Designing a minibinder against a Hymenobacter single-stranded DNA-binding protein

How does a small protein grip a surface of beta strands and loops, where charged side chains lie among oily ones? Covering the oily groups can pay, but any charge pulled out of water needs a partner in return. That is the problem posed by our target, a single-stranded DNA-binding protein from Hymenobacter. Nothing here is measured at the bench; structures and binding effects are all a model's predictions.

Here is the target: MHQLTLTGHIGKDAIVRDAHGAKAISFSVAVNETHSKNNEKVETTTWYDCTIWRGSDEKTTIADYLKEGQQVLIQGKPKPGVYKNAQGDWVPTIEVRVTSYELLGRKPASQSTEASAEYEAAGGFIADDSKR

And here is the 83-residue starting binder: GGIPLDPSNVFFAKEILRNLAGDEESAEVLSDPEASIEEYRENIRKSEDRIENGDLSEDAREAYRYMAEILKEYLRQEEAANQ

Predicted complex (target, then binder):
């Protein structure tokens, strides 16, 4: 078994693509860390490239909640990767085929539970969705 | 406009090349820092040839179209850096 678990924030709204016979929900997750280097505070961001595969008859409504800034818990199979950014620099990343996910966040104590229930019903369950 | 170079676009391109076109070698090109500009051009030409002249499913054709767009953006960045 080869699995990674992380929490982080969605970088850009997820993109849903219909690849004949299957659907792919693609999104990036940023994990921010702060550490000291040479007595200076340094902030670093690790980017994870995540894909949730869905069958052709499965819903993709979870993508409506995978919006920029949304905090998520992701579990999946990692693989090292790199991509070339707009400046032409190679930036390391970790590719993740998502096997389970959870949307994180607080609901206000006084807020209606309808929004929370919809959020959980739309895709807040933990699913063991390994790629076919 | 255009295909932005961000981690999700590159990973998506690699995944559809692997899963829909069955082409691991092409997927590896997208994340190979040792690949030359000449290799990018060659792979763009091959991808476009596959799109135009290949006996491919619609999904595979889309995968190669996406790959070609990513590689063209790689070339654009390389040409800008060498100005």

At the outset, the model cannot place this binder reliably. Each design makes swaps in the template, meaning the best binder so far, and is compared with it.

We begin with mutant V10A+Y74W, whose predicted binding is diminished. A side chain shrinks in the binder's helix 1 and a ring grows in helix 4. Neither version has a trustworthy placement, so contacts cannot explain the decline. We keep the starting template.

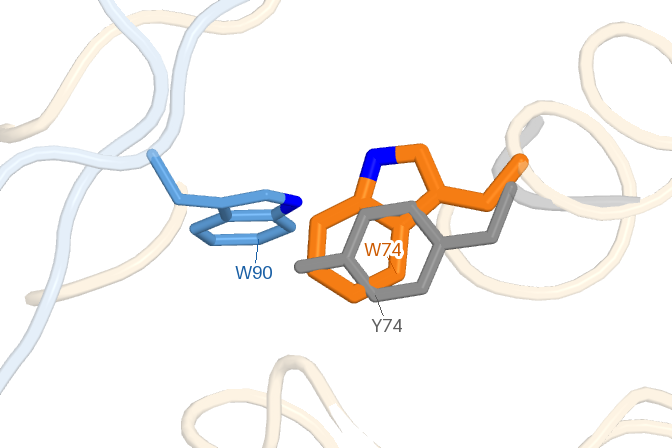
Y74W near target W90, with the old binder overlaid on the new pose; in close-ups the old side chain is gray, the new one orange and target residues blue. Dashes in these pictures mark polar contacts in a single prediction; the text counts only contacts that most of the models share.

Looking at N19W+L20Y, the predicted binding verdict is neutral. Neighboring positions in helix 1 become aromatic, but the binder still finds no definite seat. Extra ring surface apparently does not suffice, and neither swap stays.

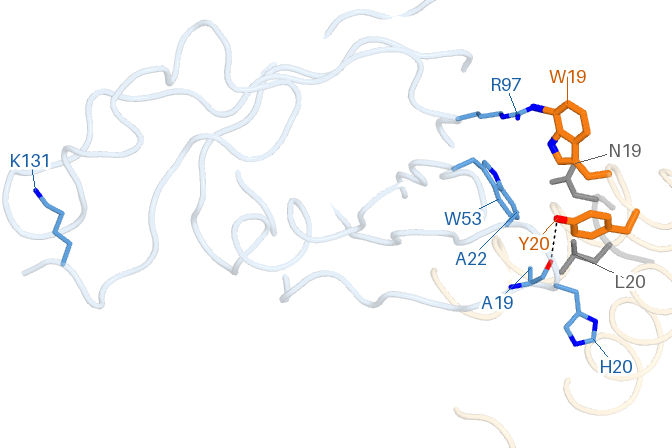
N19W+L20Y, with target A19, H20, W53 and R97.

For S31A, computed affinity shows no real departure from the template. This loop position loses its hydroxyl, and the alanine just grazes target V82 and W90. So light a touch probably adds little, and serine remains.

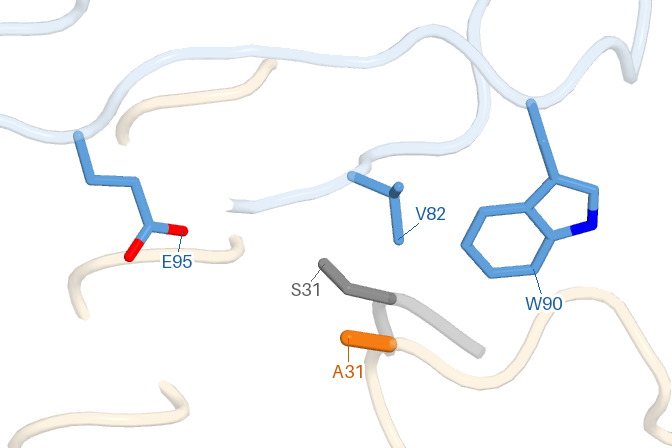
S31A, with target V82, W90 and E95.

The D6T+N19L pair greatly enhances predicted affinity. Where there was no reliable placement, T6 in a binder loop now brushes target Y83, and L19 in helix 1 rests against target W53 and R97. Leucine plausibly suits the tryptophan ring and the hydrocarbon stretch of arginine better than a polar amide does. The swaps arrive together, though, so they share the credit. This becomes our template.

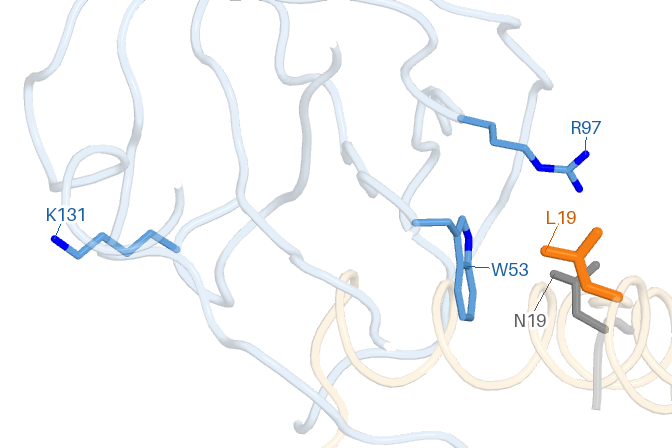
N19L, with target W53 and R97.

Mutant E15S has sharply diminished binding in the model. In the template, this helix 1 glutamate lies against target W53, hydrogen-bonds to it and forms a salt bridge with target R97. Serine has neither the reach nor the charge, which likely explains why the placement becomes uncertain. E15 stays.

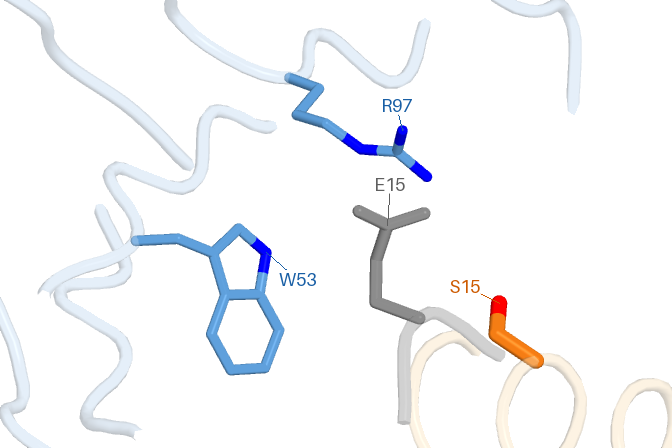
E15S overlaid on the template's pose, with target W53 and R97.

Looking at L5H+K14Y, the predicted verdict is strongly unfavorable. The binder's loop residue L5 had leaned on target K84 and N85, while K14 in helix 1 paired with the charge of target E95. The variant gives up both an aliphatic side chain and a positive charge, and no dependable pose survives. Either loss could be responsible, and we keep neither swap.

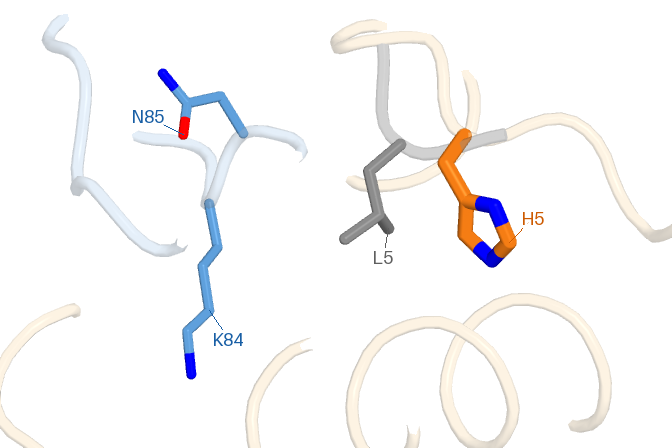
L5H overlaid on the template's pose, with target K84 and N85.

With F12D+Q77H, computed affinity declines steeply from the template. F12 in helix 1 had nestled among target R17, A19, A24 and W53. Q77 in helix 4 had touched target A86 and G88, hydrogen-bonding to the A86 backbone. Now the pose is uncertain. A short carboxylate seems a poor substitute for a ring on that largely nonpolar patch, although the histidine may contribute too. The template stands.

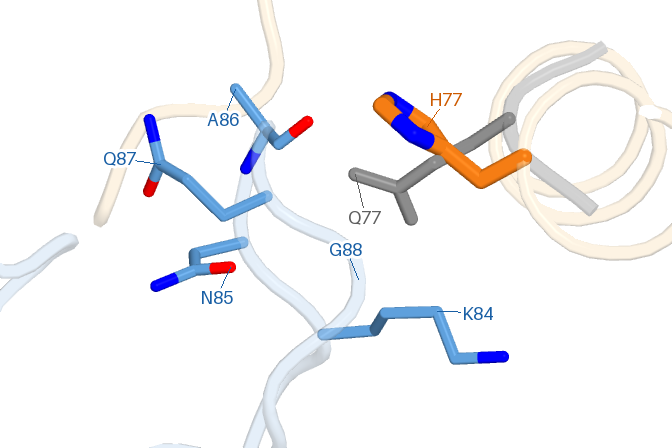
Q77H, with the target stretch from K84 to G88.

The E15S+E62D pair greatly reduces predicted affinity. Binder E62, in helix 4, had only skimmed target H20, whereas E15 had engaged target W53 and R97. Again the binder loses its definite placement. Since E15S does that alone, we learn little about E62D, and both are dropped.

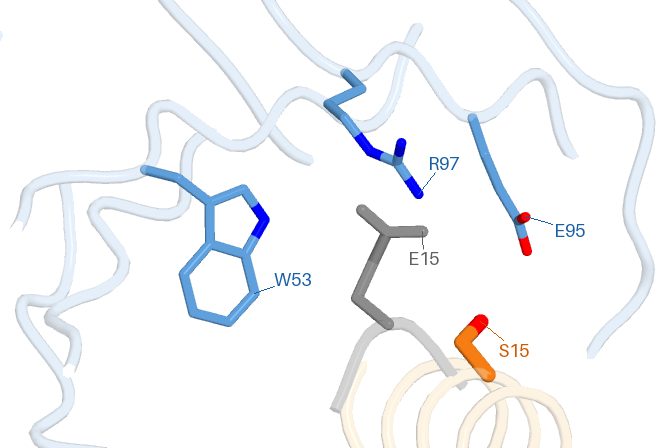
E15S overlaid on the template's pose, with target W53, E95 and R97.

Mutant R18N+L20S shows diminished binding in the prediction. In helix 1, R18 had lain against target K79, despite their like charges, and L20 against target A19. Neither smaller, polar replacement keeps a steady contact. Perhaps the lost packing outweighs any relief from repulsion. We retain R18 and L20.

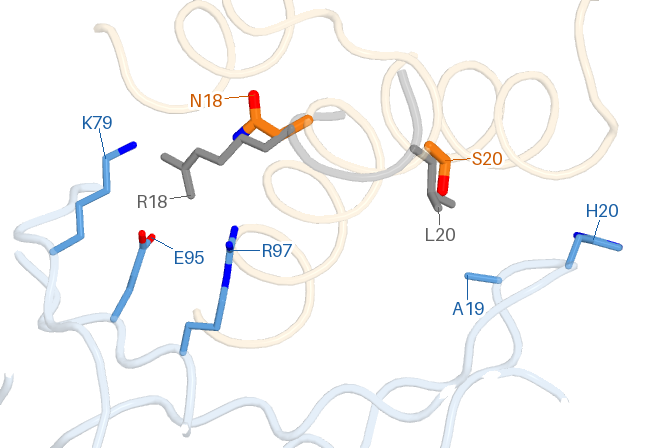
R18N+L20S, with target A19, H20, K79, E95 and R97.

Looking at F12Y+D49E, the predicted verdict is favorable. Tyrosine keeps the ring against target R17, A24 and W53, though the contact with target A19 drops out here. Binder position 49, in helix 3, has no lasting contact with the target before or after. The contacts do not explain this gain, but both swaps enter the template.

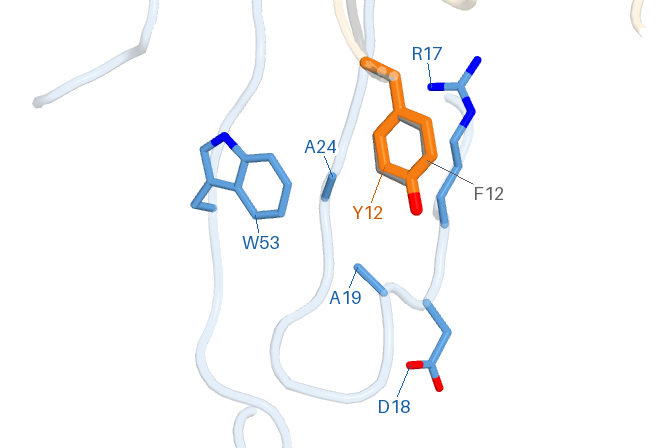
F12Y, with target R17, A19, A24 and W53.

For Y12F+I16A, computed affinity stays about level with the template. Phenylalanine meets the same target residues as tyrosine, while trimming I16 in helix 1 leaves only a faint touch on target W53. Elsewhere, binder L20 gains target A22 and W53, and binder E62 gains target A19. Meanwhile binder L5 slips off target K84, and E15 loses its hydrogen bond to target W53. These shifts may cancel, and the hydroxyl at position 12 looks dispensable in this setting. The template is unchanged.

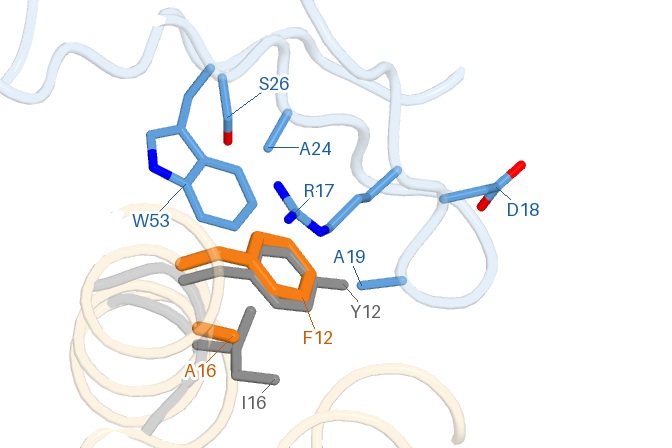
Y12F+I16A, with target R17, A19, A24 and W53.

The L5E substitution greatly reduces predicted affinity. Leucine had rested on target K84 and N85, and glutamate holds no steady contact at all. Binder Q77 also moves its backbone hydrogen bond from target A86 to N85. You might expect an acid to suit a nearby lysine, but this spot seems to want nonpolar packing, which would also fit the result with L5H+K14Y. Leucine stays.

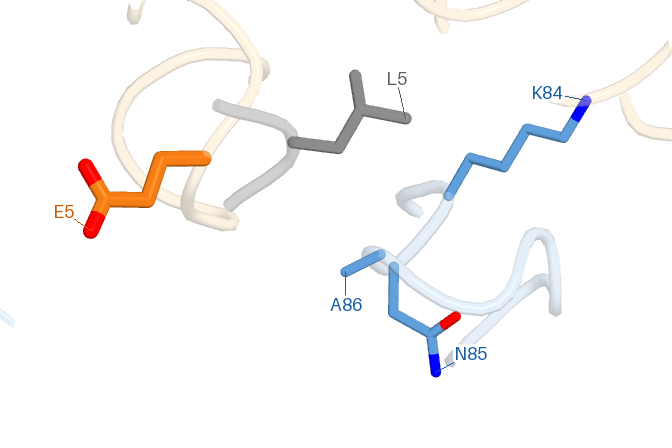
L5E, with target K84, N85 and A86.

Mutant E24Q+Q77T is predicted to bind much more weakly. E24, in the binder's helix 2, had only glanced off target K79, while Q77 had touched target A86 and bonded to its backbone. The variant cannot be placed with confidence. Threonine may be too short to reach, but the lost charge at position 24 could also matter. Both swaps are discarded.

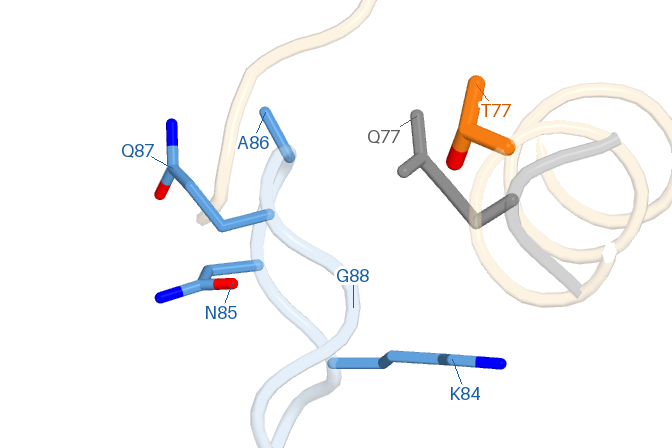
Q77T overlaid on the template's pose, with target K84 through G88.

Looking at K14L, the predicted verdict is strongly unfavorable. Leucine cannot replace the lysine's salt bridge to target E95, and the pose becomes unreliable. This lone swap points to the charge pair as an anchor, and it fits the earlier drop when tyrosine took this position. We keep K14.

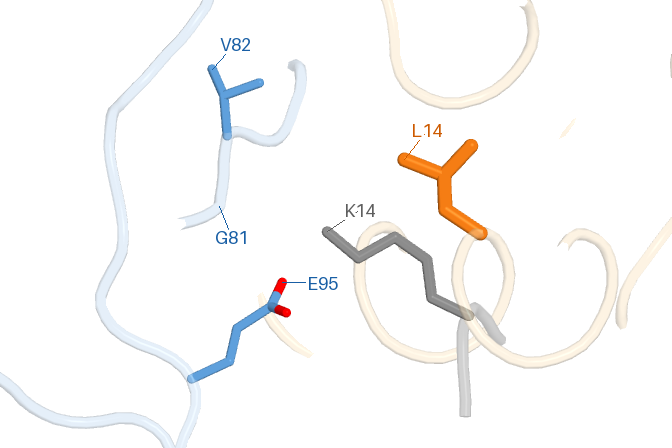
K14L overlaid on the template's pose, with target G81, V82 and E95.

With Q77L, computed affinity improves on the template. The hydrogen bond to the target A86 backbone goes, but leucine still touches A86 and now also lies along target K84. Nonpolar contact with the lysine's carbon chain may be worth more than a hydrogen bond that competes with water. L77 joins the template.

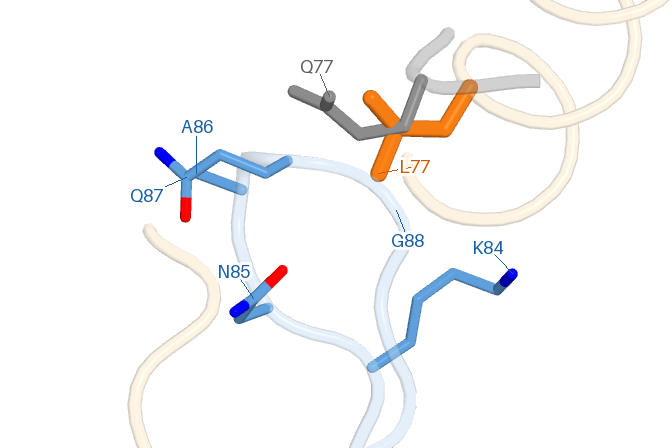
Q77L, with target K84 through G88.

The P7V+E58D pair is neutral with respect to predicted affinity. Early in helix 1, valine keeps proline's contacts with target D49 and Y83 and adds target T93. In helix 4, the shorter acid still meets target H20. Binder R18 gains a salt bridge to target E95, while binder F11 loses touch with target V96. It looks like an even trade, and neither swap is kept.

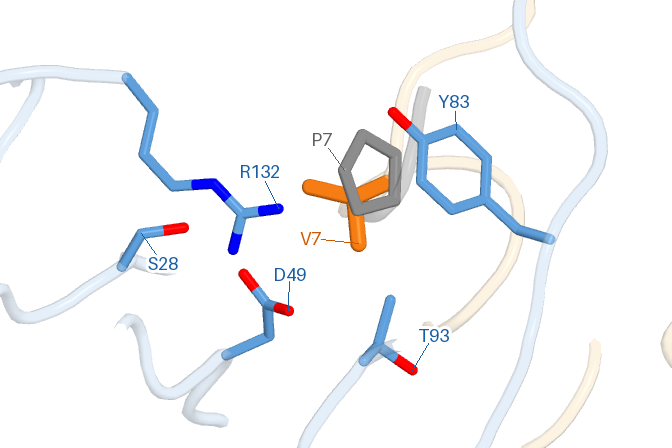
P7V, with target D49, Y83 and T93.

Mutant F11R+L77I shows greatly diminished binding in the model. F11, in helix 1, had covered target D49, C50, E95 and V96. Arginine gives up C50 but hydrogen-bonds to the backbones of target D49 and V96 and forms a salt bridge with target E95. Isoleucine at 77 keeps target A86 but loses K84. Elsewhere, binder E15 comes close to the like-charged target E95, and binder L19, S31 and E58 lose target R97, V82 and H20, respectively. The new polar bonds apparently cannot repay this wider disruption, whichever swap causes it. The template holds.

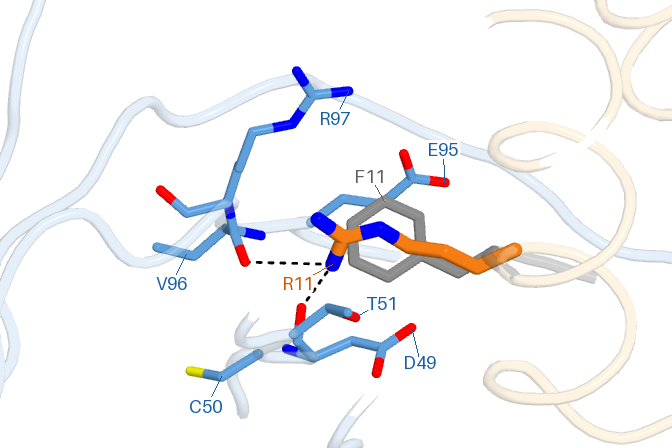
F11R, with target D49, C50, E95 and V96.

Looking at Y12L+L77F, the predicted verdict is strongly unfavorable. In this template Y12 reaches target R17, A19, A24 and W53, but leucine retains only R17, and binder S8 loses its hydrogen bond to that arginine. Phenylalanine at 77 leaves target K84 and lies on A86, Q87 and G88. Position 12 may need a ring's breadth, and position 77 a leucine's shape, but this design cannot separate the two. Neither swap stays.

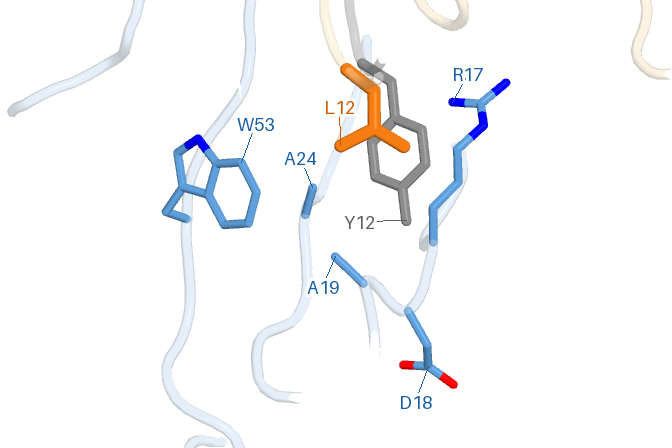
Y12L, with target R17, A19, A24 and W53.

For A63G+Y74Q, computed affinity rises above the template's. Both positions are in helix 4, where 63 makes no steady target contact either way. Glutamine at 74 keeps tyrosine's contact with target K84 and gives up target W90. Binder R18 gains a salt bridge to target E95, while binder I16 leaves target W53. A small resettling may help, but that bridge also appeared with P7V+E58D without a net gain, so the cause is unclear. Both swaps are carried forward.

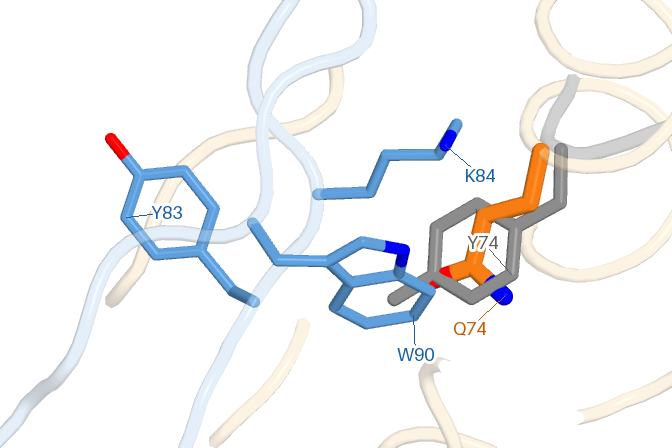
Y74Q, with target Y83, K84 and W90.

That makes our best design D6T+F12Y+N19L+D49E+A63G+Y74Q+Q77L. It is predicted to bind far better than the starting binder, with a confidently modelled interface.

Its sequence is: GGIPLTPSNVFYAKEILRLLAGDEESAEVLSDPEASIEEYRENIRKSEERIENGDLSEDAREGYRYMAEILKEQLRLEEAANQ

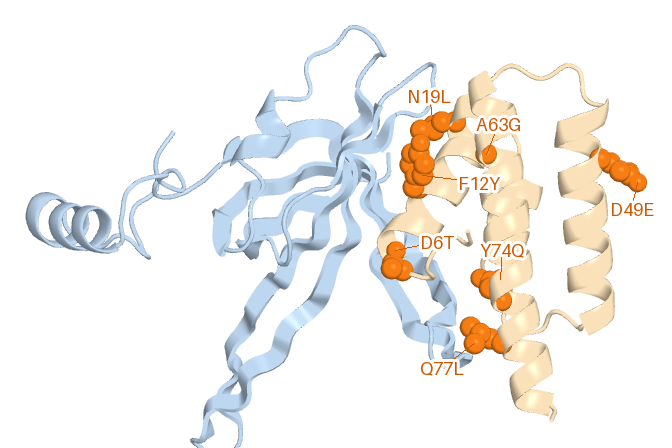
The whole final complex, with the target pale blue, the binder pale orange and side chains that differ from the start as orange spheres.

So what does this target want? The predictions favor an interface carried mainly by the binder's helix 1. They favor a positive K14 facing target E95, which R18 also joins, and a long, negative E15 facing target R97 and W53. Around those charges they favor nonpolar cover: F11 over target C50 and V96, tyrosine or phenylalanine at 12 among target R17, A24 and W53, and L19 against target W53 and R97. The evidence for these three comes from paired swaps, so it is less direct.

The predictions also favor a second grip, with binder L5 on target K84 and N85, and L77 on target K84, A86 and G88. They argue against removing the charges at 14 and 15 or putting an acid at 5, and more tentatively against losing the rings at 11 and 12 or replacing L77 with isoleucine or phenylalanine. In these models, an added polar bond is no guarantee of progress, and the favored approach is to keep the charge pairs matched and the nonpolar fit around them close.